Engineer: The target is an archaeal winged helix-turn-helix domain-containing protein: MAFNPTEKKLLNNLYAVRGWVSTRQIADRARLSWETADKYLKGLSEDDFVLQQSEGKKSLWKFNFDKWSELRKKSKKI

The starting antibody Fv is: VH: EVQLQQSGAELVRPGASVKLSCTASGFTFTFGPMHWVKQRPEQGLEWIGRIAPSSGRTRYAPKFQDKATITADTSSNTAYLQLSSLTSEDTAVYYCTRNMYYPDGRVTYWGQGTTLTVSS VL: DIQMTQTTSSLSASLGDRVTISCRASQDVYGLLNWYQQKPDGTVKLLIYYTSRLASGVPSRFSGSGSGTDYSLTISNLEQEDIATYFCQQTYSHPFTFGGGTKVEIK

Predicted structure:
């Protein structure tokens, strides 16, 4: 499963923050425009790589640790 | 309260098309994908595809690529499944589903199902 | 496509029994394996997601395990309300395929 550089940047930053964050917060952290972050976050949520929730009118985003934990548990390479 | 309310049973002739609906309430419709699943007694459950309501982007199982069209209307919080060129193989119950992730675990909500009967 | 096989299509068990239902994938699904319960009236709910994680509101008598291609669902103490058909589903790769189902009846 391959992600482009922008998707990887968003995933890495969401992994690092651990919690729910707004589009603005994660865009700033990833050094992306709000529009670019919004576009790619919506794409990543299409198959649950990231989760989306509301806080009023804003979207909140979170790394889907459960999905990624299962994918990474087979880290036999060490 | 989260609800997925599906449209009523359909009886249609072979060769026709039908459009089934799934109206969501109790959550933000555009914040995750909506899925469609087909159930026949002998074939079990089959994943048809899903739509991201915010972008309209879809993904289909190859078996359904030329049979199904999934759309969404964000103004009415409704996902649709259109089935074309109906045959007896399309006689089934069709479900819409939605995953929601809560602090104490995940839930997958299922609509009540829509029975489609294709009869000559 | 990844094929999901539930070899046992139906089983009968007594109240209080420990019941185990198996599911095999045609290739590794990396633990992205869910279990659903469908009651006789047609209602469906998620029991277990990602191999062993209990869905919200599901009784702890349900548990899941497995890895690679081999997965199982266990009901530790069968109750009357557990009369249902149980389906596995992989969500590793599109299309998200289901097993054929295992119907559980009380003897």
């Amino acid at each position: 499963m391959a992600f482009n550089p922008t998707e990887k940047k968003l995933l890495n930053n969401l992994y690092a923050v651990r919690g729910w964050v707004s589009t603005r917060q994660i865009a700033d952290r990833a050094r992306l425009s709000w529009e670019t972050a919004d576009k790619y976050l919506k794409g990543l949520s299409e198959d649950d790589f990231v989760l989306q929730q509301s806080e009023g009118k804003k979207s909140l985003w979170k790394f889907n640790f459960d999905k990624w934990s299962e994918l990474r548990k087979k880290s036999k390479k060490i | 309260e989260v609800q997925l309310q599906q449209s009523g049973a359909e009886l249609v002739r072979p060769g026709a098309s039908v459009k089934l609906s799934c109206t969501a309430s109790g959550f933000t419709f555009t914040f995750g994908p909506m899925h469609w699943v087909k159930q026949r007694p002998e074939q079990g459950l089959e994943w048809i595809g899903r739509i991201a309501p915010s972008s309209g982007r879809t993904r289909y199982a190859p078996k359904f690529q030329d049979k199904a069209t999934i759309t969404a209307d964000t103004s009415s919080n409704t996902a649709y499944l259109q089935l074309s060129s109906l045959t007896s193989e399309d006689t089934a119950v069709y479900y819409c589903t939605r995953n929601m992730y809560y602090p104490d675990g995940r839930v997958t909500y299922w609509g009540q199902g829509t029975t489609l009967t294709v009869s000559s | 496509d990844i094929q999901m096989t539930q070899t046992t299509s139906s089983l009968s068990a007594s109240l209080g029994d420990r019941v185990t239902i198996s599911c095999r994938a045609s290739q590794d699904v990396y633990g992205l394996l869910n279990w659903y319960q469908q009651k006789p009236d047609g209602t469906v709910k998620l029991l277990i997601y990602y191999t062993s994680r209990l869905a919200s509101g599901v009784p702890s008598r349900f548990s899941g395990s497995g890895s690679g291609t081999d997965y199982s669902l266990t009901i530790s103490n069968l109750e009357q309300e557990d009369i249902a058909t149980y389906f596995c589903q992989q969500t590793y790769s599109h299309p998200f395929t289901f097993g054929g189902g295992t119907k559980v009846e009380i003897k």

Analyst: Every structure and outcome here is predicted, and none is measured.

Engineer: Numbering each chain sequentially, does the variant with heavy-chain changes H:p.Pro33Trp and H:p.Arg57Ile lose affinity?

Analyst: Yes, predicted affinity is lost. The changes add bulk to CDR-H1 and remove a charge from CDR-H2. Neither design has a reliable placement on the target, so contacts cannot explain the loss.

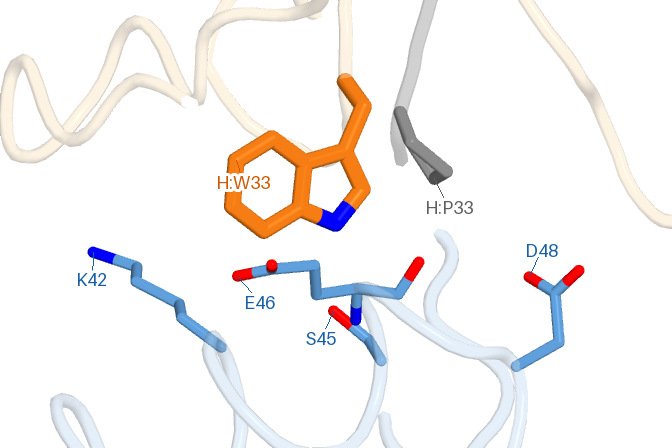
H:p.Pro33Trp, old side chain gray and new orange, with target Lys42, Ser45, Glu46 and Asp48 in blue. Dashes in these pictures mark polar contacts in a single prediction; the description keeps to bonds found in a majority of the models.

Engineer: How does binding shift, if at all, with H:p.Arg106Leu and the light-chain change L:p.Arg53His?

Analyst: Predicted binding shifts upward, and this becomes the parent sequence. A defined complex emerges, with L:His53 in CDR-L2 against target helix residue Asp66. H:Leu106 in CDR-H3 makes no consistent contact, but neither change can be credited alone.

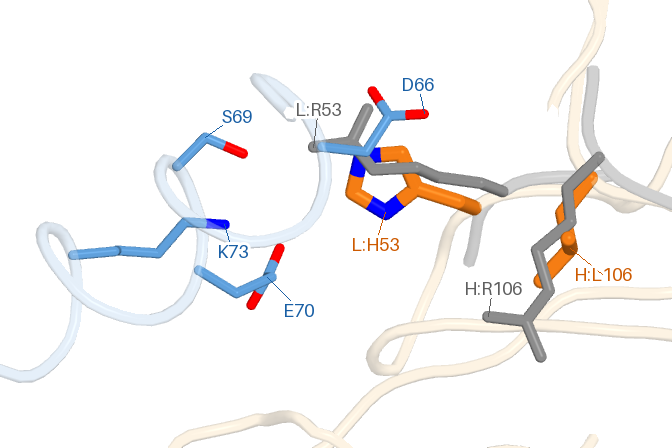
L:p.Arg53His and H:p.Arg106Leu, with target Asp66, Ser69, Glu70 and Lys73.

Engineer: Do L:p.Tyr50Phe and L:p.Tyr92Phe bring stronger binding than the parent sequence?

Analyst: No, modelled binding weakens. Both rings lose their hydroxyls but keep their partners, and L:Phe92 adds target Leu71. Elsewhere, H:Tyr101 loses its hydrogen bond to target Asp48 and L:His53 leaves Asp66, which may outweigh the added packing.

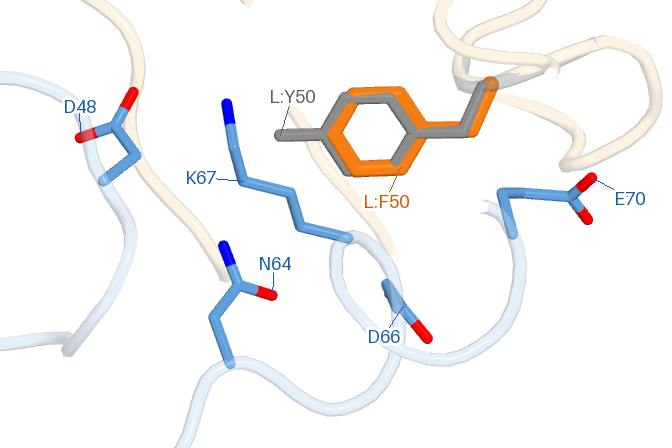
L:p.Tyr50Phe, with target Asp66, Lys67 and Glu70.

Engineer: Should L:p.Gly31Tyr be considered a downgrade?

Analyst: Yes, a large predicted downgrade. This CDR-L1 glycine only grazes target Glu70, and with tyrosine the antibody's placement becomes uncertain. There may be no room for a ring beside that helix.

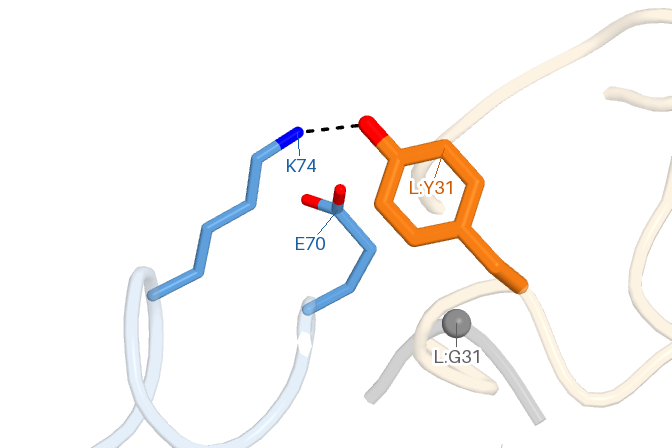
L:p.Gly31Tyr, with target Glu70 and Lys74.

Engineer: Up, down, or flat: binding after H:p.Arg57Lys?

Analyst: Down, in the prediction. Arginine lies against target Glu46 and forms a salt bridge, while lysine hardly reaches it. Keeping the positive charge on a shorter side chain is apparently not enough.

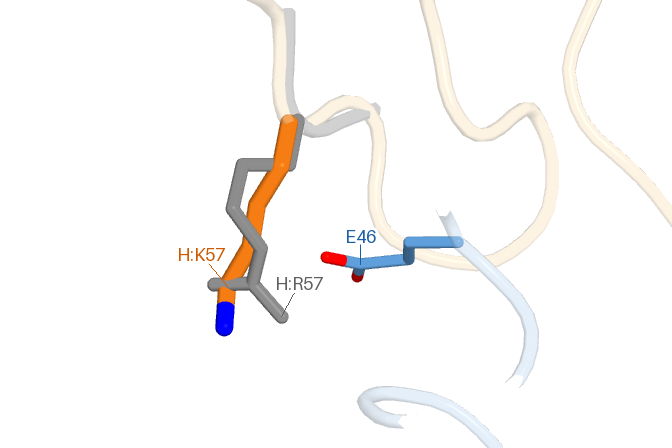
H:p.Arg57Lys, with target Glu46.

Engineer: Does the L:p.His53Gln variant lose affinity?

Analyst: Yes, computed affinity is lost. Glutamine gives up histidine's contact with target Asp66, and L:Leu32 leaves target Lys67, despite new packing elsewhere. A flexible amide may settle against this helix less well than a ring.

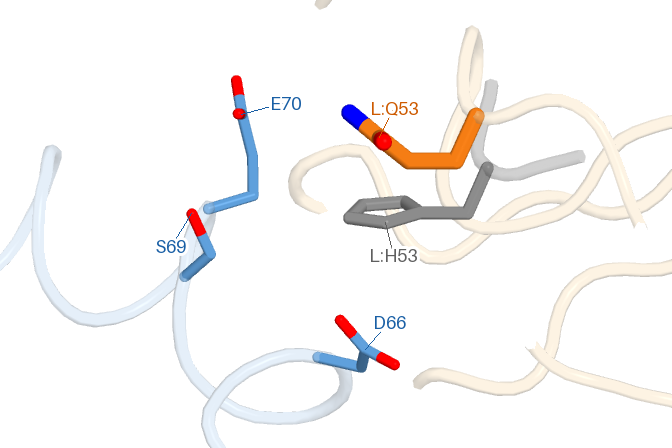
L:p.His53Gln, with target Asp66, Ser69 and Glu70.

Engineer: How does binding shift with the framework change L:p.Tyr49Asn?

Analyst: It is predicted to shift downward. Asparagine still hydrogen-bonds to target Asp66 but lacks the ring's packing. H:Arg50 loses its salt bridge to target Glu46, and H:Tyr101 its bond to Asp48. Gains such as a bridge from H:Arg59 to target Asp47 seem not to compensate.

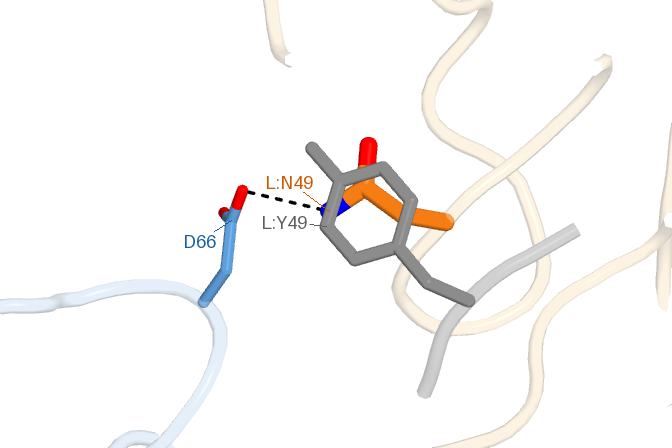
L:p.Tyr49Asn, with target Asp66.

Engineer: Does H:p.Thr28Pro bring about stronger binding?

Analyst: No, predicted binding weakens. Either residue at this CDR-H1 position only brushes target Ser54, so the contacts leave the result unexplained.

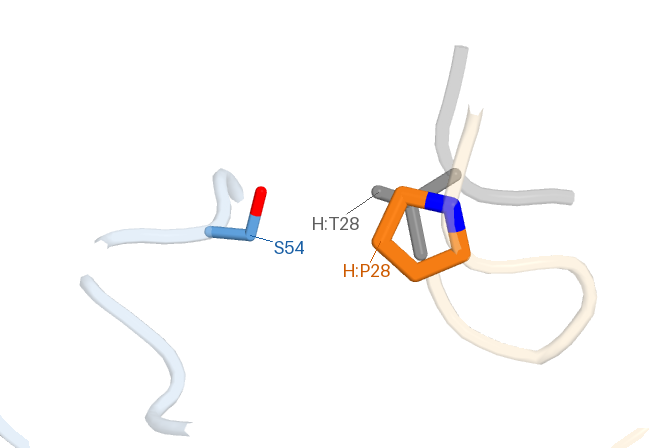
H:p.Thr28Pro, with target Ser54.

Engineer: Is L:p.Phe96Tyr a downgrade from the parent sequence?

Analyst: No, a predicted upgrade, and it is carried forward. Phenylalanine in CDR-L3 scarcely meets target loop residue Asp47, whereas tyrosine hydrogen-bonds to it. The added hydroxyl probably gives the carboxylate a donor while preserving the ring's fit.

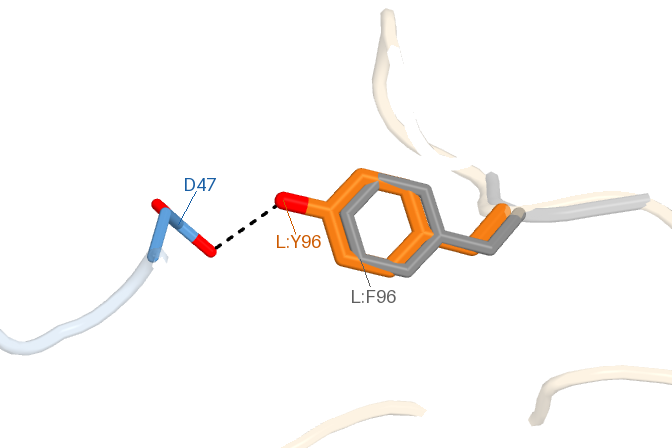
L:p.Phe96Tyr, with target Asp47.

Engineer: Up, down, or flat after H:p.Phe31Gln with L:p.Leu32Phe?

Analyst: Far down in the prediction, with no dependable binding arrangement. In the parent sequence, H:Phe31 lies against target Gln52, Gln53, Ser54 and Ser59, and L:Leu32 against target Lys67 and Leu71. Removing one ring or crowding in the other could be responsible.

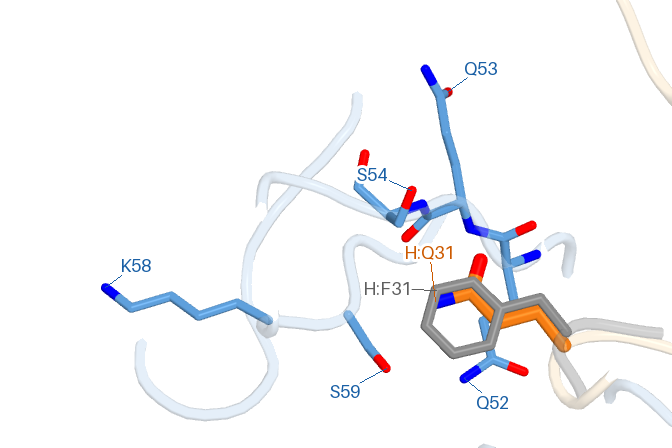
H:p.Phe31Gln overlaid on the parent's pose, with target Gln52, Gln53, Ser54 and Ser59.

Engineer: Does the L:p.Tyr30Lys variant lose affinity?

Analyst: Yes, predicted affinity falls sharply, and the complex is no longer well defined. This CDR-L1 tyrosine rests against target Lys74. Lysine removes the aromatic surface and probably sets two positive charges side by side.

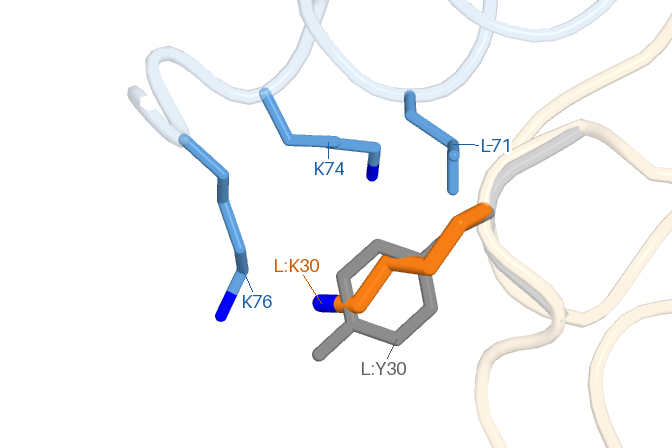
L:p.Tyr30Lys overlaid on the parent's pose, with target Leu71, Lys74 and Lys76.

Engineer: Can you tell me how binding shifts with H:p.Tyr101Ile?

Analyst: Modelled binding shifts far downward. This CDR-H3 tyrosine contacts target Asp48 and Leu51 and hydrogen-bonds to Asp48. Isoleucine keeps Leu51 and reaches target Trp20 but has no hydroxyl, and H:Asn99 also loses its bond to Asp48. Hydrophobic contact seems a poor substitute for satisfying that carboxylate.

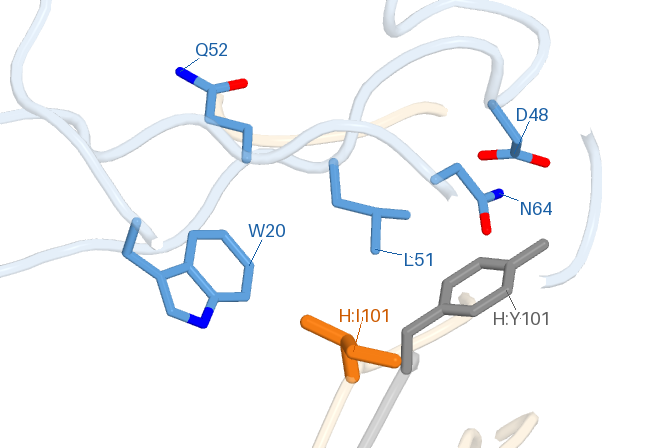
H:p.Tyr101Ile, with target Trp20, Asp48 and Leu51.

Engineer: Do H:p.Phe31Trp and L:p.Leu32Phe bring stronger binding?

Analyst: No, predicted binding weakens greatly, leaving no trustworthy placement. Both side chains grow, one facing the target's Gln52 to Ser54 strand and the other its Lys67 and Leu71. Both variants containing L:Phe32 fare badly, which casts suspicion on it without isolating it.

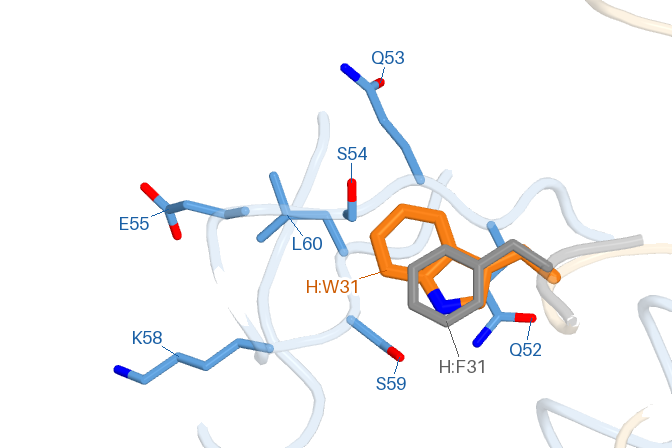
H:p.Phe31Trp overlaid on the parent's pose, with target Gln52, Gln53, Ser54 and Ser59.

Engineer: Should H:p.Arg57Ser with L:p.His53Arg count as a downgrade?

Analyst: No, essentially a lateral move in the prediction, so the parent sequence stays. H:Ser57 trades packing and a salt bridge with target Glu46 for a hydrogen bond. L:Arg53 keeps histidine's contacts with target Asp66 and Glu70, adding salt bridges to both and a hydrogen bond to Ser69. A loss and a gain may cancel.

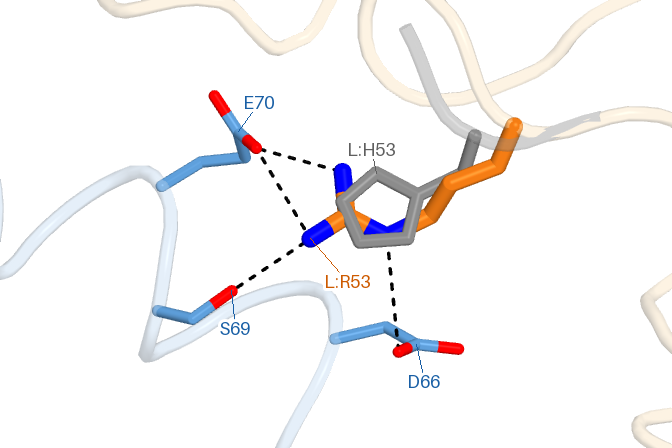
L:p.His53Arg, with target Asp66, Ser69 and Glu70.

Engineer: Up, down, or flat: binding after H:p.Thr30Ile?

Analyst: Flat, as computed, and the change is not kept. Both residues merely skim target Gln52, so polarity at this CDR-H1 position seems to matter little.

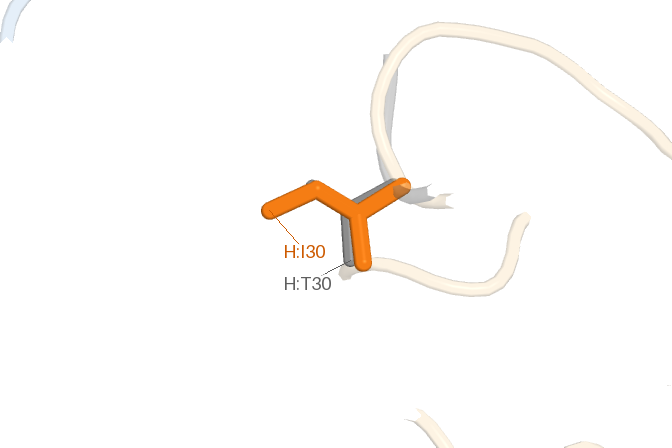
H:p.Thr30Ile, with no target residue near enough to draw.

Engineer: Does the H:p.Phe31Asp variant lose affinity?

Analyst: No, it makes a large gain in predicted affinity and becomes the parent sequence. Aspartate gives up target Ser59 but stays against Gln52, Gln53 and Ser54, adding hydrogen bonds to the backbone and side chain of Ser54. This polar strand appears to suit a small acceptor better than a hydrophobic ring.

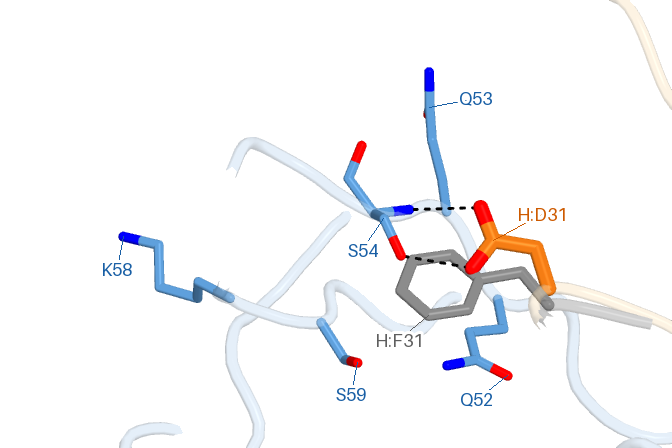
H:p.Phe31Asp, with target Gln52, Gln53, Ser54 and Ser59.

Engineer: How does binding shift, if at all, with H:p.Arg50Glu?

Analyst: Predicted binding shifts far downward, and no reliable complex remains. This CDR-H2 arginine forms salt bridges with target Glu46 and Asp47 and hydrogen-bonds to the Glu46 backbone. Glutamate can do neither and is probably repelled by the acidic patch.

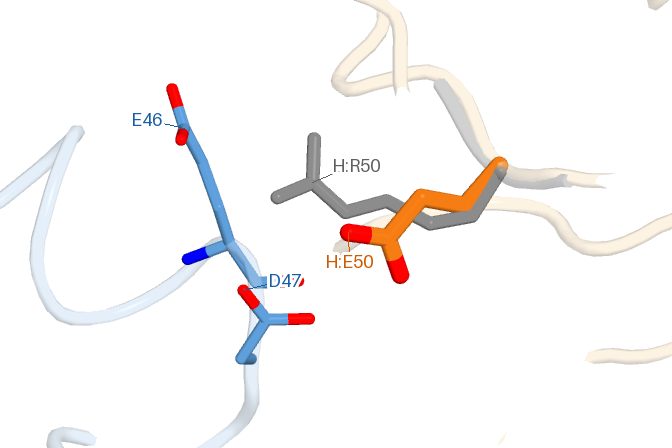
H:p.Arg50Glu overlaid on the parent's pose, with target Glu46 and Asp47.

Engineer: Which design is best overall?

Analyst: The one carrying H:p.Phe31Asp, H:p.Arg106Leu, L:p.Arg53His and L:p.Phe96Tyr. It has a confidently modelled interface and is predicted to bind far better than the start.

Its sequence is: VH: EVQLQQSGAELVRPGASVKLSCTASGFTFTDGPMHWVKQRPEQGLEWIGRIAPSSGRTRYAPKFQDKATITADTSSNTAYLQLSSLTSEDTAVYYCTRNMYYPDGLVTYWGQGTTLTVSS VL: DIQMTQTTSSLSASLGDRVTISCRASQDVYGLLNWYQQKPDGTVKLLIYYTSHLASGVPSRFSGSGSGTDYSLTISNLEQEDIATYFCQQTYSHPYTFGGGTKVEIK

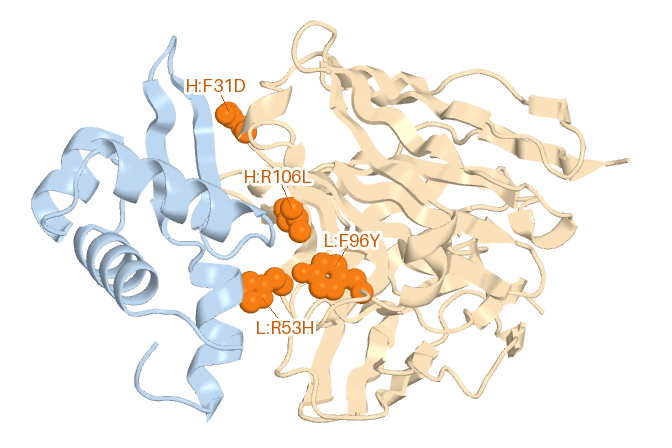
The final complex, target pale blue and binder pale orange, with side chains differing from the start as orange spheres.

Engineer: What does this target want from a binder?

Analyst: The predictions favor positive charges and hydrogen-bond donors around the target's acidic Glu46 to Asp48 stretch. H:Arg50 and H:Arg57 supply salt bridges, L:His94 and L:Tyr96 bond to Asp47, and H:Asn99 and H:Tyr101 bond to Asp48. At target Ser54, they favor a compact acceptor, H:Asp31.

Along the target's Asp66 to Lys74 helix, they favor packing by the rings of L:Tyr30, L:Tyr49, L:Tyr50, L:His53 and L:Tyr92 and by aliphatic L:Leu32, with L:Asp28 pairing with target Lys74.

They argue against facing like charges, adding bulk at L:Gly31 and possibly L:Leu32, and trading the hydrogen bonds to target Asp48 for hydrophobic contact.